Mutations of a nanobody designed against Echinicola cytochrome c

Target, cytochrome c from Echinicola: MIKAALTTVLVFTYLGWGAISLPPQDDLKASIKRGEEVYKDFCITCHMPDGKGVEGTFPPLAGADFLLEKRKESIHAIKYGLSGKISVNGQTYNNTMTNLRLYDDEVADVMNYILNTWGNKSTKKVTEKEVKNIEEGKPTAK

Starting nanobody, numbered sequentially along the chain: QVQLQESGGGLVQAGGSLRLSCAASGNISSFDPMGWYRQAPGKEREFVAAISSSGRTKYADSVKGRFTISRDNAKNTVYLQMNSLKPEDTAVYYCASLNLLYWGQGTQVTVSS

Folding the sequences together gives this model.
């Protein structure tokens, strides 16, 4: 109907669009799709289309232990930038990721994209509220 | 090899306007996003504005509403329109890719009161 064929033909053809109080069933999928556009606009030239980055220069996101194990630090890096040494999958990186002033919803959307692309999988959706609660703190990874 | 060349800097009185240009010798769509940074004497370089190939823009809070970034992909050029200039906008302005691999030489902007 608007979108989905529903349970019964008669009920759905009349109520299919009006009976739904818009569940966020596609909310994560919609976030991932918006996040892909943020990635293409702000991230892809460093982290590459395949999320593998550039060895020794820009860390990977695909299969990256930092991303998958350090959720708050990953959100913080996107939201505020990151400089200093970090280790990703056993390799040291010491470049600067600049603060691009993404809005909190853009940070959430791109996090959901990178957490669910290239074989990465995350069942815990990143929300705008979670991103808002990450404050500019003192030192992140060095 | 990509080269970035800024132009349009100069001396202007407070309240005035300048338009900076950044011409690239290569295809700037390969270096998204492109943007402007500035460095005042004795200060760290700071972000000013960025624009992606799709036209999405970002601005530092200190310039929002006064500066406008734009791009012309056919001319491989990025622009920064600076209005309502203040003495604190005085700096060397650099065109750069945001992965920081490519920088221009910088153009001086001086705003006198």
């Amino acid at each position: 109907m608007i979108k989905a064929a529903l349970t019964t033909v008669l009920v759905f053809t009349y109520l299919g669009w009006g009976a739904i109080s818009l569940p966020p069933q596609d909310d994560l999928k919609a976030s991932i799709k918006r996040g892909e556009e943020v990635y293409k606009d702000f991230c892809i030239t460093c982290h590459m289309p395949d999320g593998k980055g550039v060895e020794g220069t820009f860390p990977p996101l695909a299969g990256a232990d930092f991303l998958l194990e350090k959720r708050k630090e990953s959100i913080h890096a996107i939201k505020y930038g990151l400089s200093g040494k970090i280790s990703v999958n056993g390799q040291t990186y010491n470049n600067t990721m600049t603060n691009l002033r993404l809005y909190d919803d853009e940070v959430a959307d791109v996090m959901n994209y990178i957490l669910n692309t290239w074989g990465n999988k995350s069942t815990k959706k990143v929300t705008e509220k979670e991103v808002k609660n990450i404050e500019e703190g003192k030192p992140t990874a060095k | 090899q990509v080269q970035l060349q800024e132009s349009g800097g100069g001396l202007v009185q407070a309240g005035g306007s300048l338009r900076l240009s950044c011409a690239a010798s290569g295809n700037i769509s390969s270096f998204d996003p492109m943007g402007w940074y500035r460095q005042a004497p004795g200060k760290e370089r700071e972000f000013v504005a960025a624009i992606s190939s799709s036209g999405r823009t970002k601005y530092a809070d200190s310039v929002k509403g006064r500066f406008t970034i734009s791009r012309d992909n056919a001319k491989n050029t990025v622009y920064l329109q600076m209005n309502s200039l203040k003495p604190e906008d005085t700096a060397v302005y650099y065109c750069a890719s945001l992965n920081l691999l490519y920088w221009g030489q910088g153009t001086q902007v001086t705003v006198s009161s």

Every structure and binding outcome described here is a computed prediction, not a measurement.

Round 1. The binder receives S52→A and Y59→F, both in CDR2. S52 hydrogen-bonds to and packs against target D41, while Y59 has no consistent contact. Predicted binding is greatly improved, and the pair becomes the baseline. A52 keeps the packing without the hydrogen bond, F59 stays off the target, and binder L100 now meets target T45. The serine hydroxyl seems dispensable, but neither mutation can be credited alone.

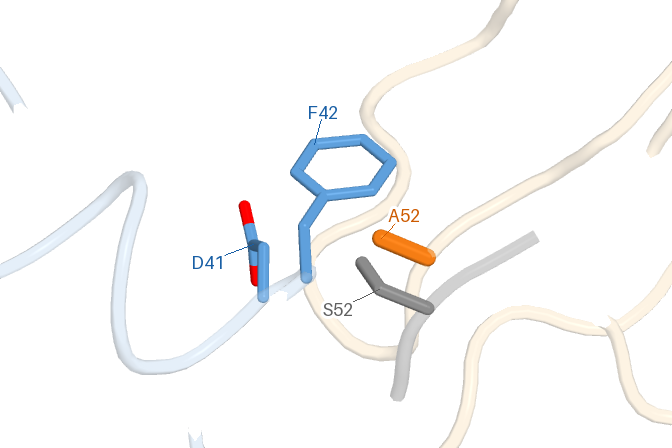
S52→A beside target D41 and F42, with the old side chain gray, the new one orange and target residues blue. Only one of the repeated predictions is pictured each time, with dashes for its possible hydrogen bonds; the text follows the consensus of the predictions, so the two can differ.

Round 2. D32→H changes a CDR1 aspartate that hydrogen-bonds to and rests against target T45. The variant comes out behind in the prediction and is dropped. H32 keeps only the packing. Despite new contacts from binder Y37 and A52, CDR3 loses hydrogen bonds to target T98 and F42 and its packing on T45, suggesting that the bulkier ring disturbs the neighboring loop.

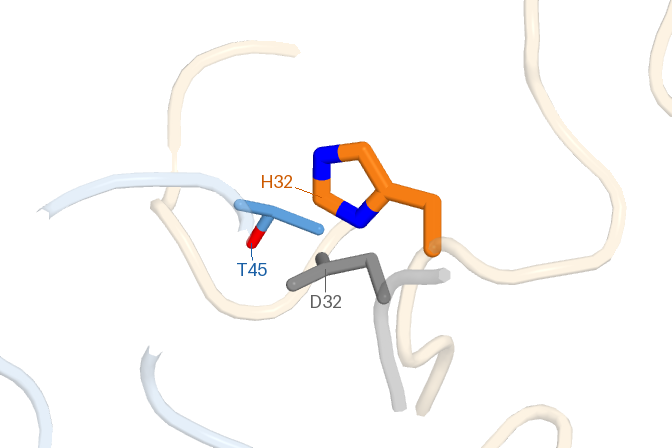
D32→H with target T45.

Round 3. T57→A in CDR2 accompanies N99→K in CDR3. T57 only grazes target Y103, whereas N99 hydrogen-bonds to the backbone of target F42 and packs against target C46 and L100. The calculation strongly disfavors the pair. K99 lies against F42 and bonds to target T45 instead, and binder L100 leaves T45. New contacts from binder F31, A52 and F59 apparently fail to make up for those lost.

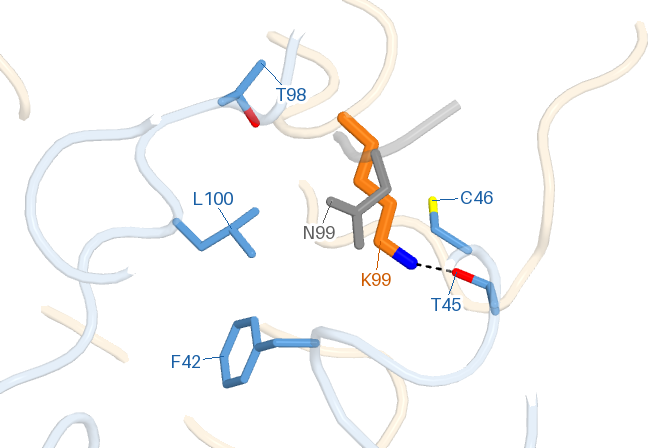
N99→K among target F42, T45, C46, T98 and L100.

Round 4. The mutations are K58→A in CDR2 and L101→D in CDR3. K58 lies against target F42, R101 and L102 and forms a salt bridge with E106; binder L101 just brushes target T98. Predicted affinity decreases sharply, and no reliable binding mode emerges. Alanine can supply neither lysine's reach nor its charge, a plausible cause, although the new aspartate may contribute.

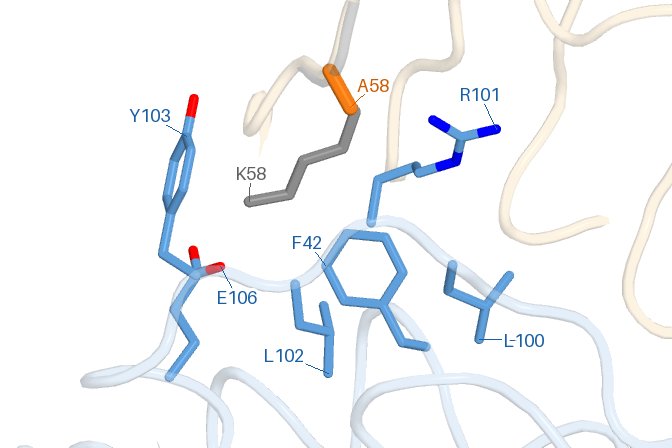
K58→A, overlaid on the baseline pose, with target F42, R101, L102 and E106.

Round 5. R56→H in CDR2 is combined with L98→Y and L101→I in CDR3. R56 forms salt bridges with target D41 and E106 and packs against F42. Binder L98 makes a backbone hydrogen bond with target T98 and touches target L100, while binder L101 skims T98. Predicted binding is much reduced, and the placement of the nanobody becomes uncertain. A short, mostly neutral histidine is unlikely to span both acidic residues, but the CDR3 mutations may share responsibility.

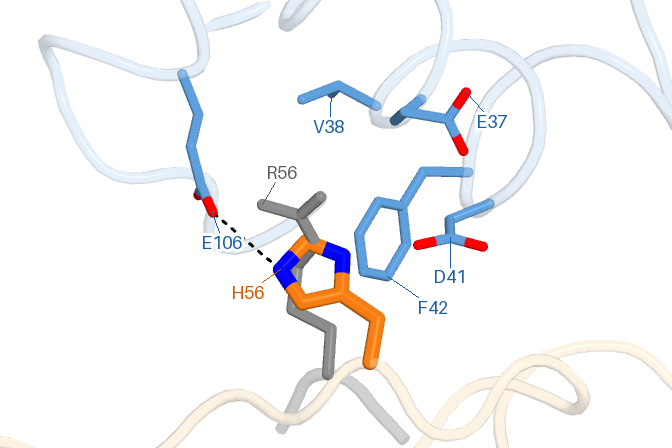
R56→H near target E37, V38, D41, F42 and E106.

Round 6. N99→K is made alone, replacing the asparagine that engages the backbone of target F42 and the nearby target C46 and L100. The variant falls far behind in the prediction. K99 retains none of these contacts and hydrogen-bonds to target T45, where binder F31 gains packing and binder L100 loses it. On this baseline the longer side chain seems to fit poorly, which could suffice to explain round 3.

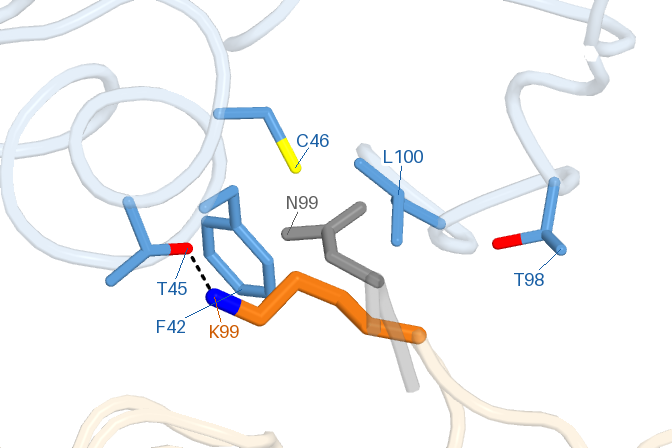
N99→K with target F42, T45, C46, T98 and L100.

Round 7. S54→P replaces a CDR2 serine that hydrogen-bonds to target D41. Predicted affinity decreases steeply, with no dependable pose. Proline has neither a hydroxyl nor a backbone NH to offer the aspartate, and its ring may also distort the loop carrying binder R56 and K58.

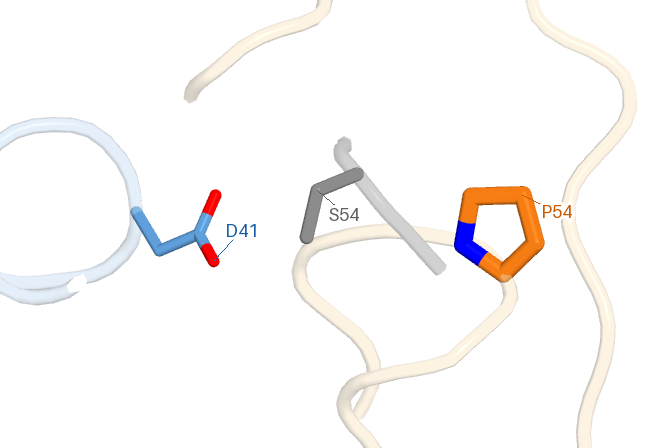
S54→P, overlaid on the baseline pose, beside target D41.

Round 8. R56→Y removes the arginine that pairs with target D41 and E106 and leans on F42, while L100→S removes the CDR3 leucine resting on target T45. The combination is heavily disfavored by the calculation, which cannot place it reliably. Tyrosine could pack but cannot form salt bridges. As in round 5, this points to a need for positive charge at binder position 56 without isolating it.

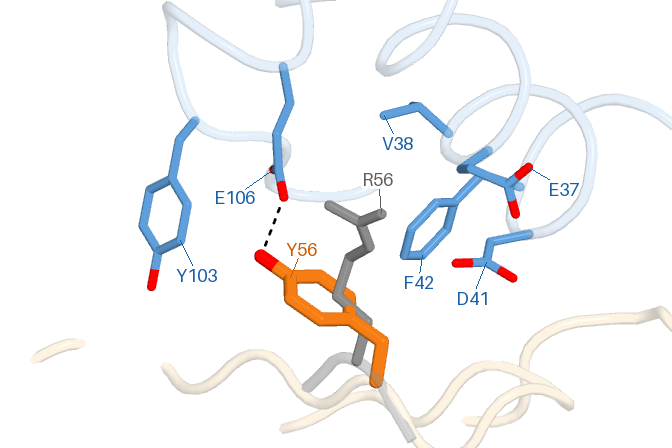
R56→Y near target D41, F42, Y103 and E106.

Round 9. L100→G strips away the binder side chain that packs against target T45. Predicted binding is reduced, and the baseline stands. G100 only grazes target T98. Binder L98 gains contact with target F42, but binder N99 loses its bond to the F42 backbone and K58 no longer touches target L102. A more flexible CDR3 may hold its contacts less well.

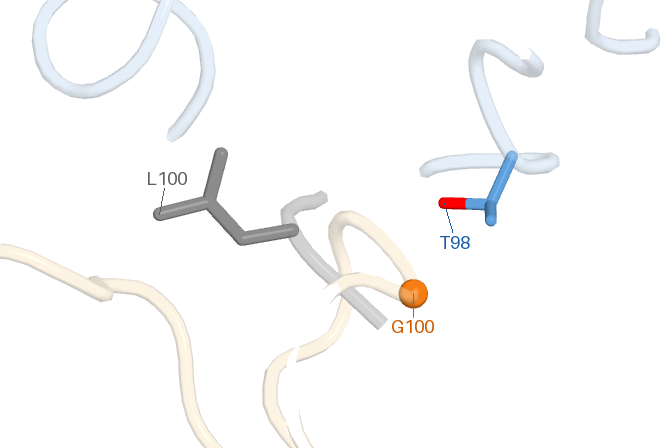
L100→G, with the baseline binder overlaid on the new pose, near target T98.

Round 10. S54→E is paired with L98→V. S54 hydrogen-bonds to target D41, and binder L98 contacts target T98 through a backbone hydrogen bond and target L100 through packing. The variant comes out far behind in the prediction, without a trustworthy pose. Glutamate would set a negative charge beside D41, and the shorter, branched valine might fit less well; their effects cannot be separated.

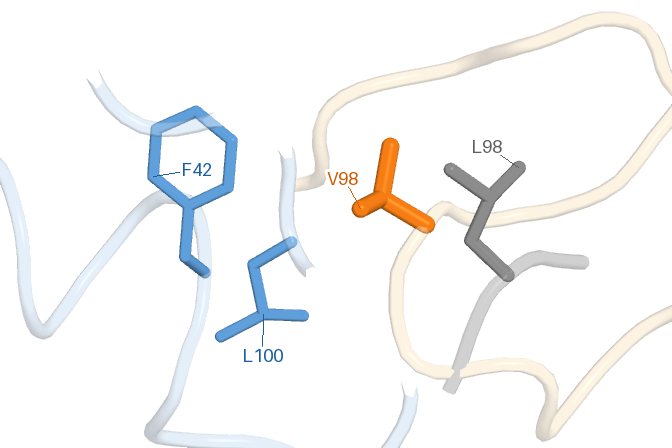
L98→V with target F42 and L100.

Round 11. The mutations are P33→V in CDR1, K58→R and N99→K. P33 packs against target F42; K58 contacts target F42, R101, L102 and E106; and N99 contacts the F42 backbone and target C46 and L100. Predicted affinity increases, and all three enter the baseline. V33 stays on F42. R58 keeps the E106 salt bridge, exchanges L102 for Y103 and adds a hydrogen bond to the R101 backbone. K99 packs against target F42 and L100 and bonds to T45 and the D41 backbone. Binder F59 gains a backbone hydrogen bond with Y103, while binder L98 and L100 lose packing. Since K99 alone was disfavored, V33, R58 or both probably help to accommodate it.

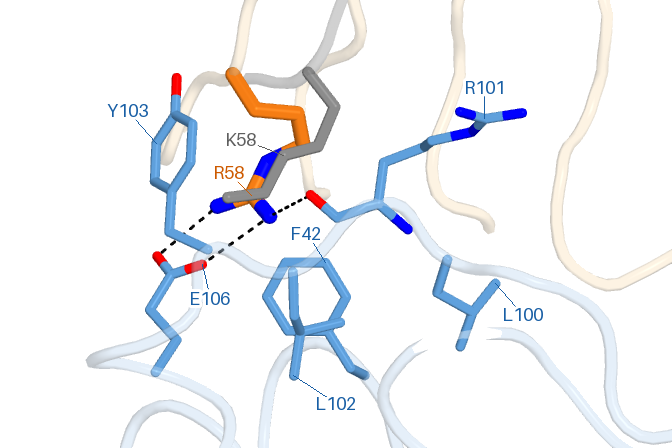
K58→R among target F42, R101, L102, Y103 and E106.

Round 12. T57→A, made alone, shortens a binder residue that only brushes target Y103. The calculation favors it, and it is carried forward. A57 is just as marginal to the interface, so the contacts do not explain the gain.

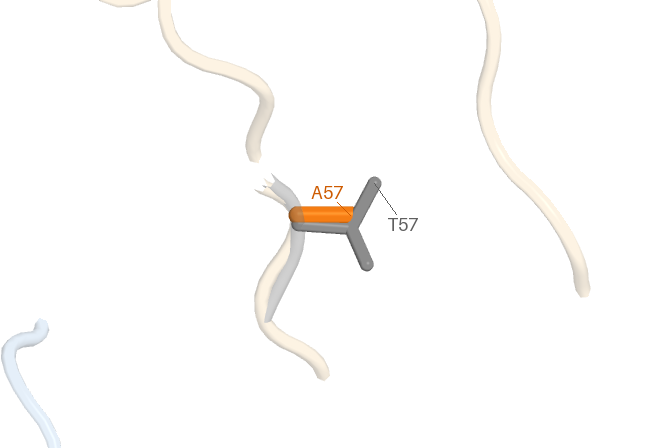
T57→A, with no target residue close enough to be drawn.

Round 13. R58→K and K99→N restore the starting residues. R58 packs against target F42, R101 and Y103, bonds to the R101 backbone and pairs with E106; K99 packs against target F42 and L100 and bonds to T45. Predicted binding is sharply reduced. K58 keeps the salt bridge and packing but lacks the backbone bond, and N99 makes only glancing contacts. The asparagine does not recover its earlier fit, suggesting that the preference at position 99 depends on the surrounding residues.

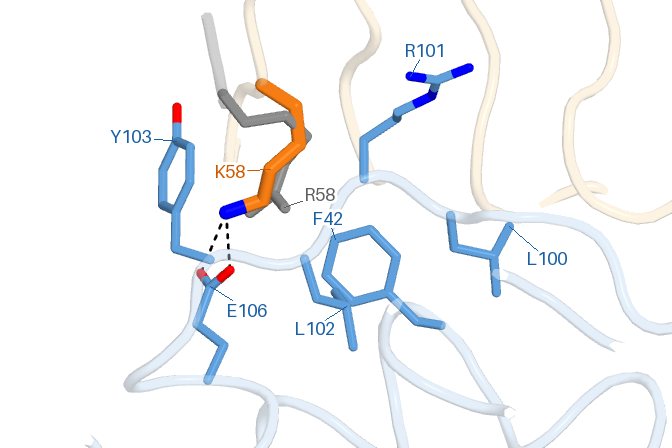
R58→K with target F42, R101, L102, Y103 and E106.

Round 14. The binder receives S54→A and L101→K. S54 hydrogen-bonds to target D41, and binder L101 now packs against target T98. The variant comes out behind in the prediction. A54 hardly reaches D41, and K101 only skims target T96 and T98. Either the missing hydroxyl or the lost hydrophobic packing could account for the result.

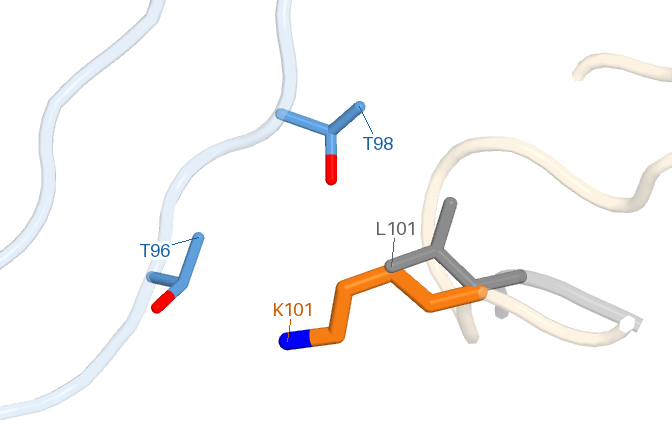
L101→K near target T96 and T98.

Round 15. R58→F, L98→F and K99→H are introduced together. R58 engages target F42, R101, Y103 and E106; binder L98 contacts target T98 and L100; and K99 contacts target F42, T45 and L100. Predicted affinity decreases markedly, and no convincing pose is found. Phenylalanine cannot reproduce arginine's salt bridge or hydrogen bond, and the added rings may crowd the interface, though no single cause is established.

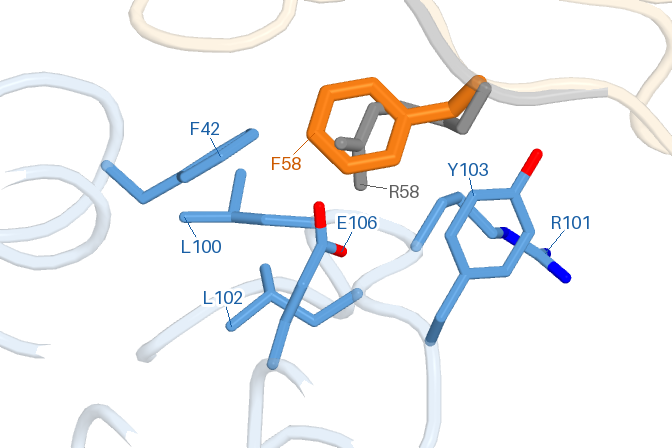
R58→F, overlaid on the baseline pose, with target F42, R101, Y103 and E106.

Round 16. R58→K is combined with K99→T, replacing the arginine bonded to the target R101 backbone and E106 and the lysine that reaches target F42, T45 and L100. The pair is strongly disfavored by the calculation. K58 again keeps the salt bridge but lacks the backbone bond, and T99 merely brushes target T98 and L100. Binder F59 loses its bond with target Y103, although F31 gains contacts with target I44 and T45. As in round 13, the shorter side chains seem unable to maintain the baseline's interactions.

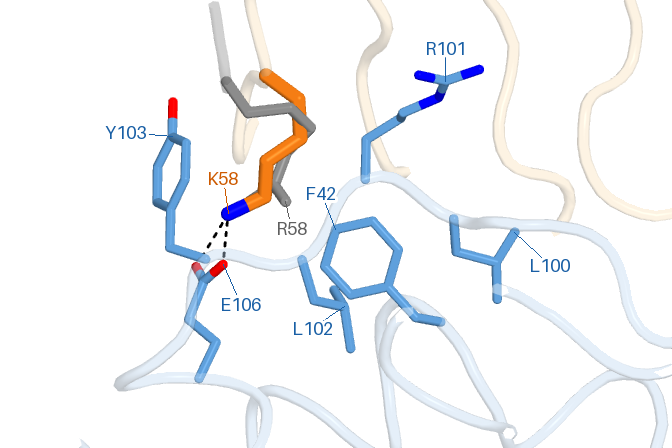
R58→K beside target F42, R101, Y103 and E106.

Round 17. The mutations are A57→V, F59→Y and K99→R. A57 grazes target Y103, F59 makes a backbone hydrogen bond with it, and K99 contacts target F42, T45 and L100. Predicted binding is essentially unchanged, so the baseline is kept. V57 and Y59 preserve their predecessors' contacts, while R99 packs against target T45 and C46 and makes a backbone hydrogen bond with T98. Another long, basic residue seems acceptable here, unless the mutations offset one another.

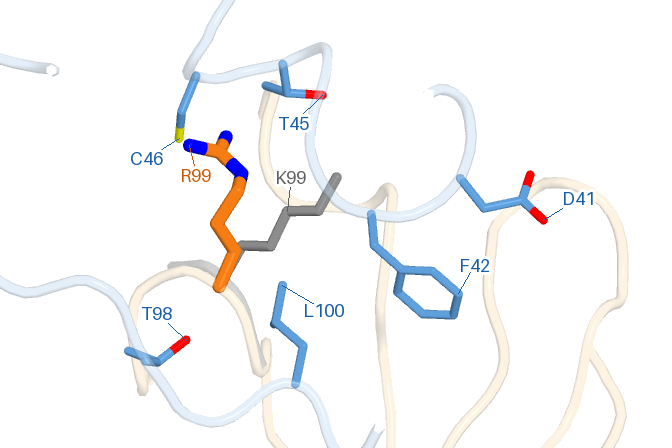
K99→R among target D41, F42, T45, C46, T98 and L100.

The best design is that of round 12, carrying P33→V, S52→A, T57→A, K58→R, Y59→F and N99→K. Its interface is modelled with confidence, and its predicted binding is greatly improved over the start.

Final sequence: QVQLQESGGGLVQAGGSLRLSCAASGNISSFDVMGWYRQAPGKEREFVAAIASSGRARFADSVKGRFTISRDNAKNTVYLQMNSLKPEDTAVYYCASLKLLYWGQGTQVTVSS

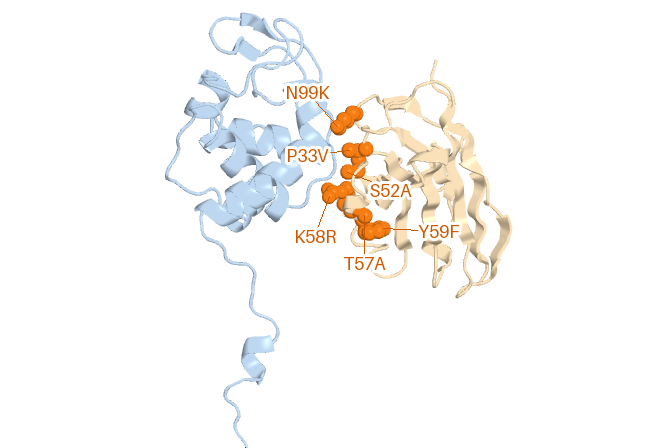
The final complex, with the target pale blue, the binder pale orange and side chains that differ from the start as orange spheres.

The predictions favor a binder that meets the target's acidic helical residues, D41 and E106, with positive charge and hydrogen-bond donors while packing around target F42. CDR2 supplies much of this: S54 bonds to D41 with a small A52 nearby, R56 bridges D41 and E106, and R58 links E106 to the target loop at R101 and Y103. Binder V33 rests on F42 and framework F47 on R101, while alanine is preferred to threonine at position 57.

In CDR3, the calculations favor a long, basic residue at position 99 reaching target T45, but only in designs that also carry V33 and R58. They also support keeping the binder's leucines: L98 and L101 lie against the target loop around T98, and L100 outperforms glycine. Best avoided are histidine at binder position 32, proline at 54 and, on evidence from combined mutations, an acidic residue at 54, loss of charge at 56 or 58, and a short side chain at 99 together with lysine at 58.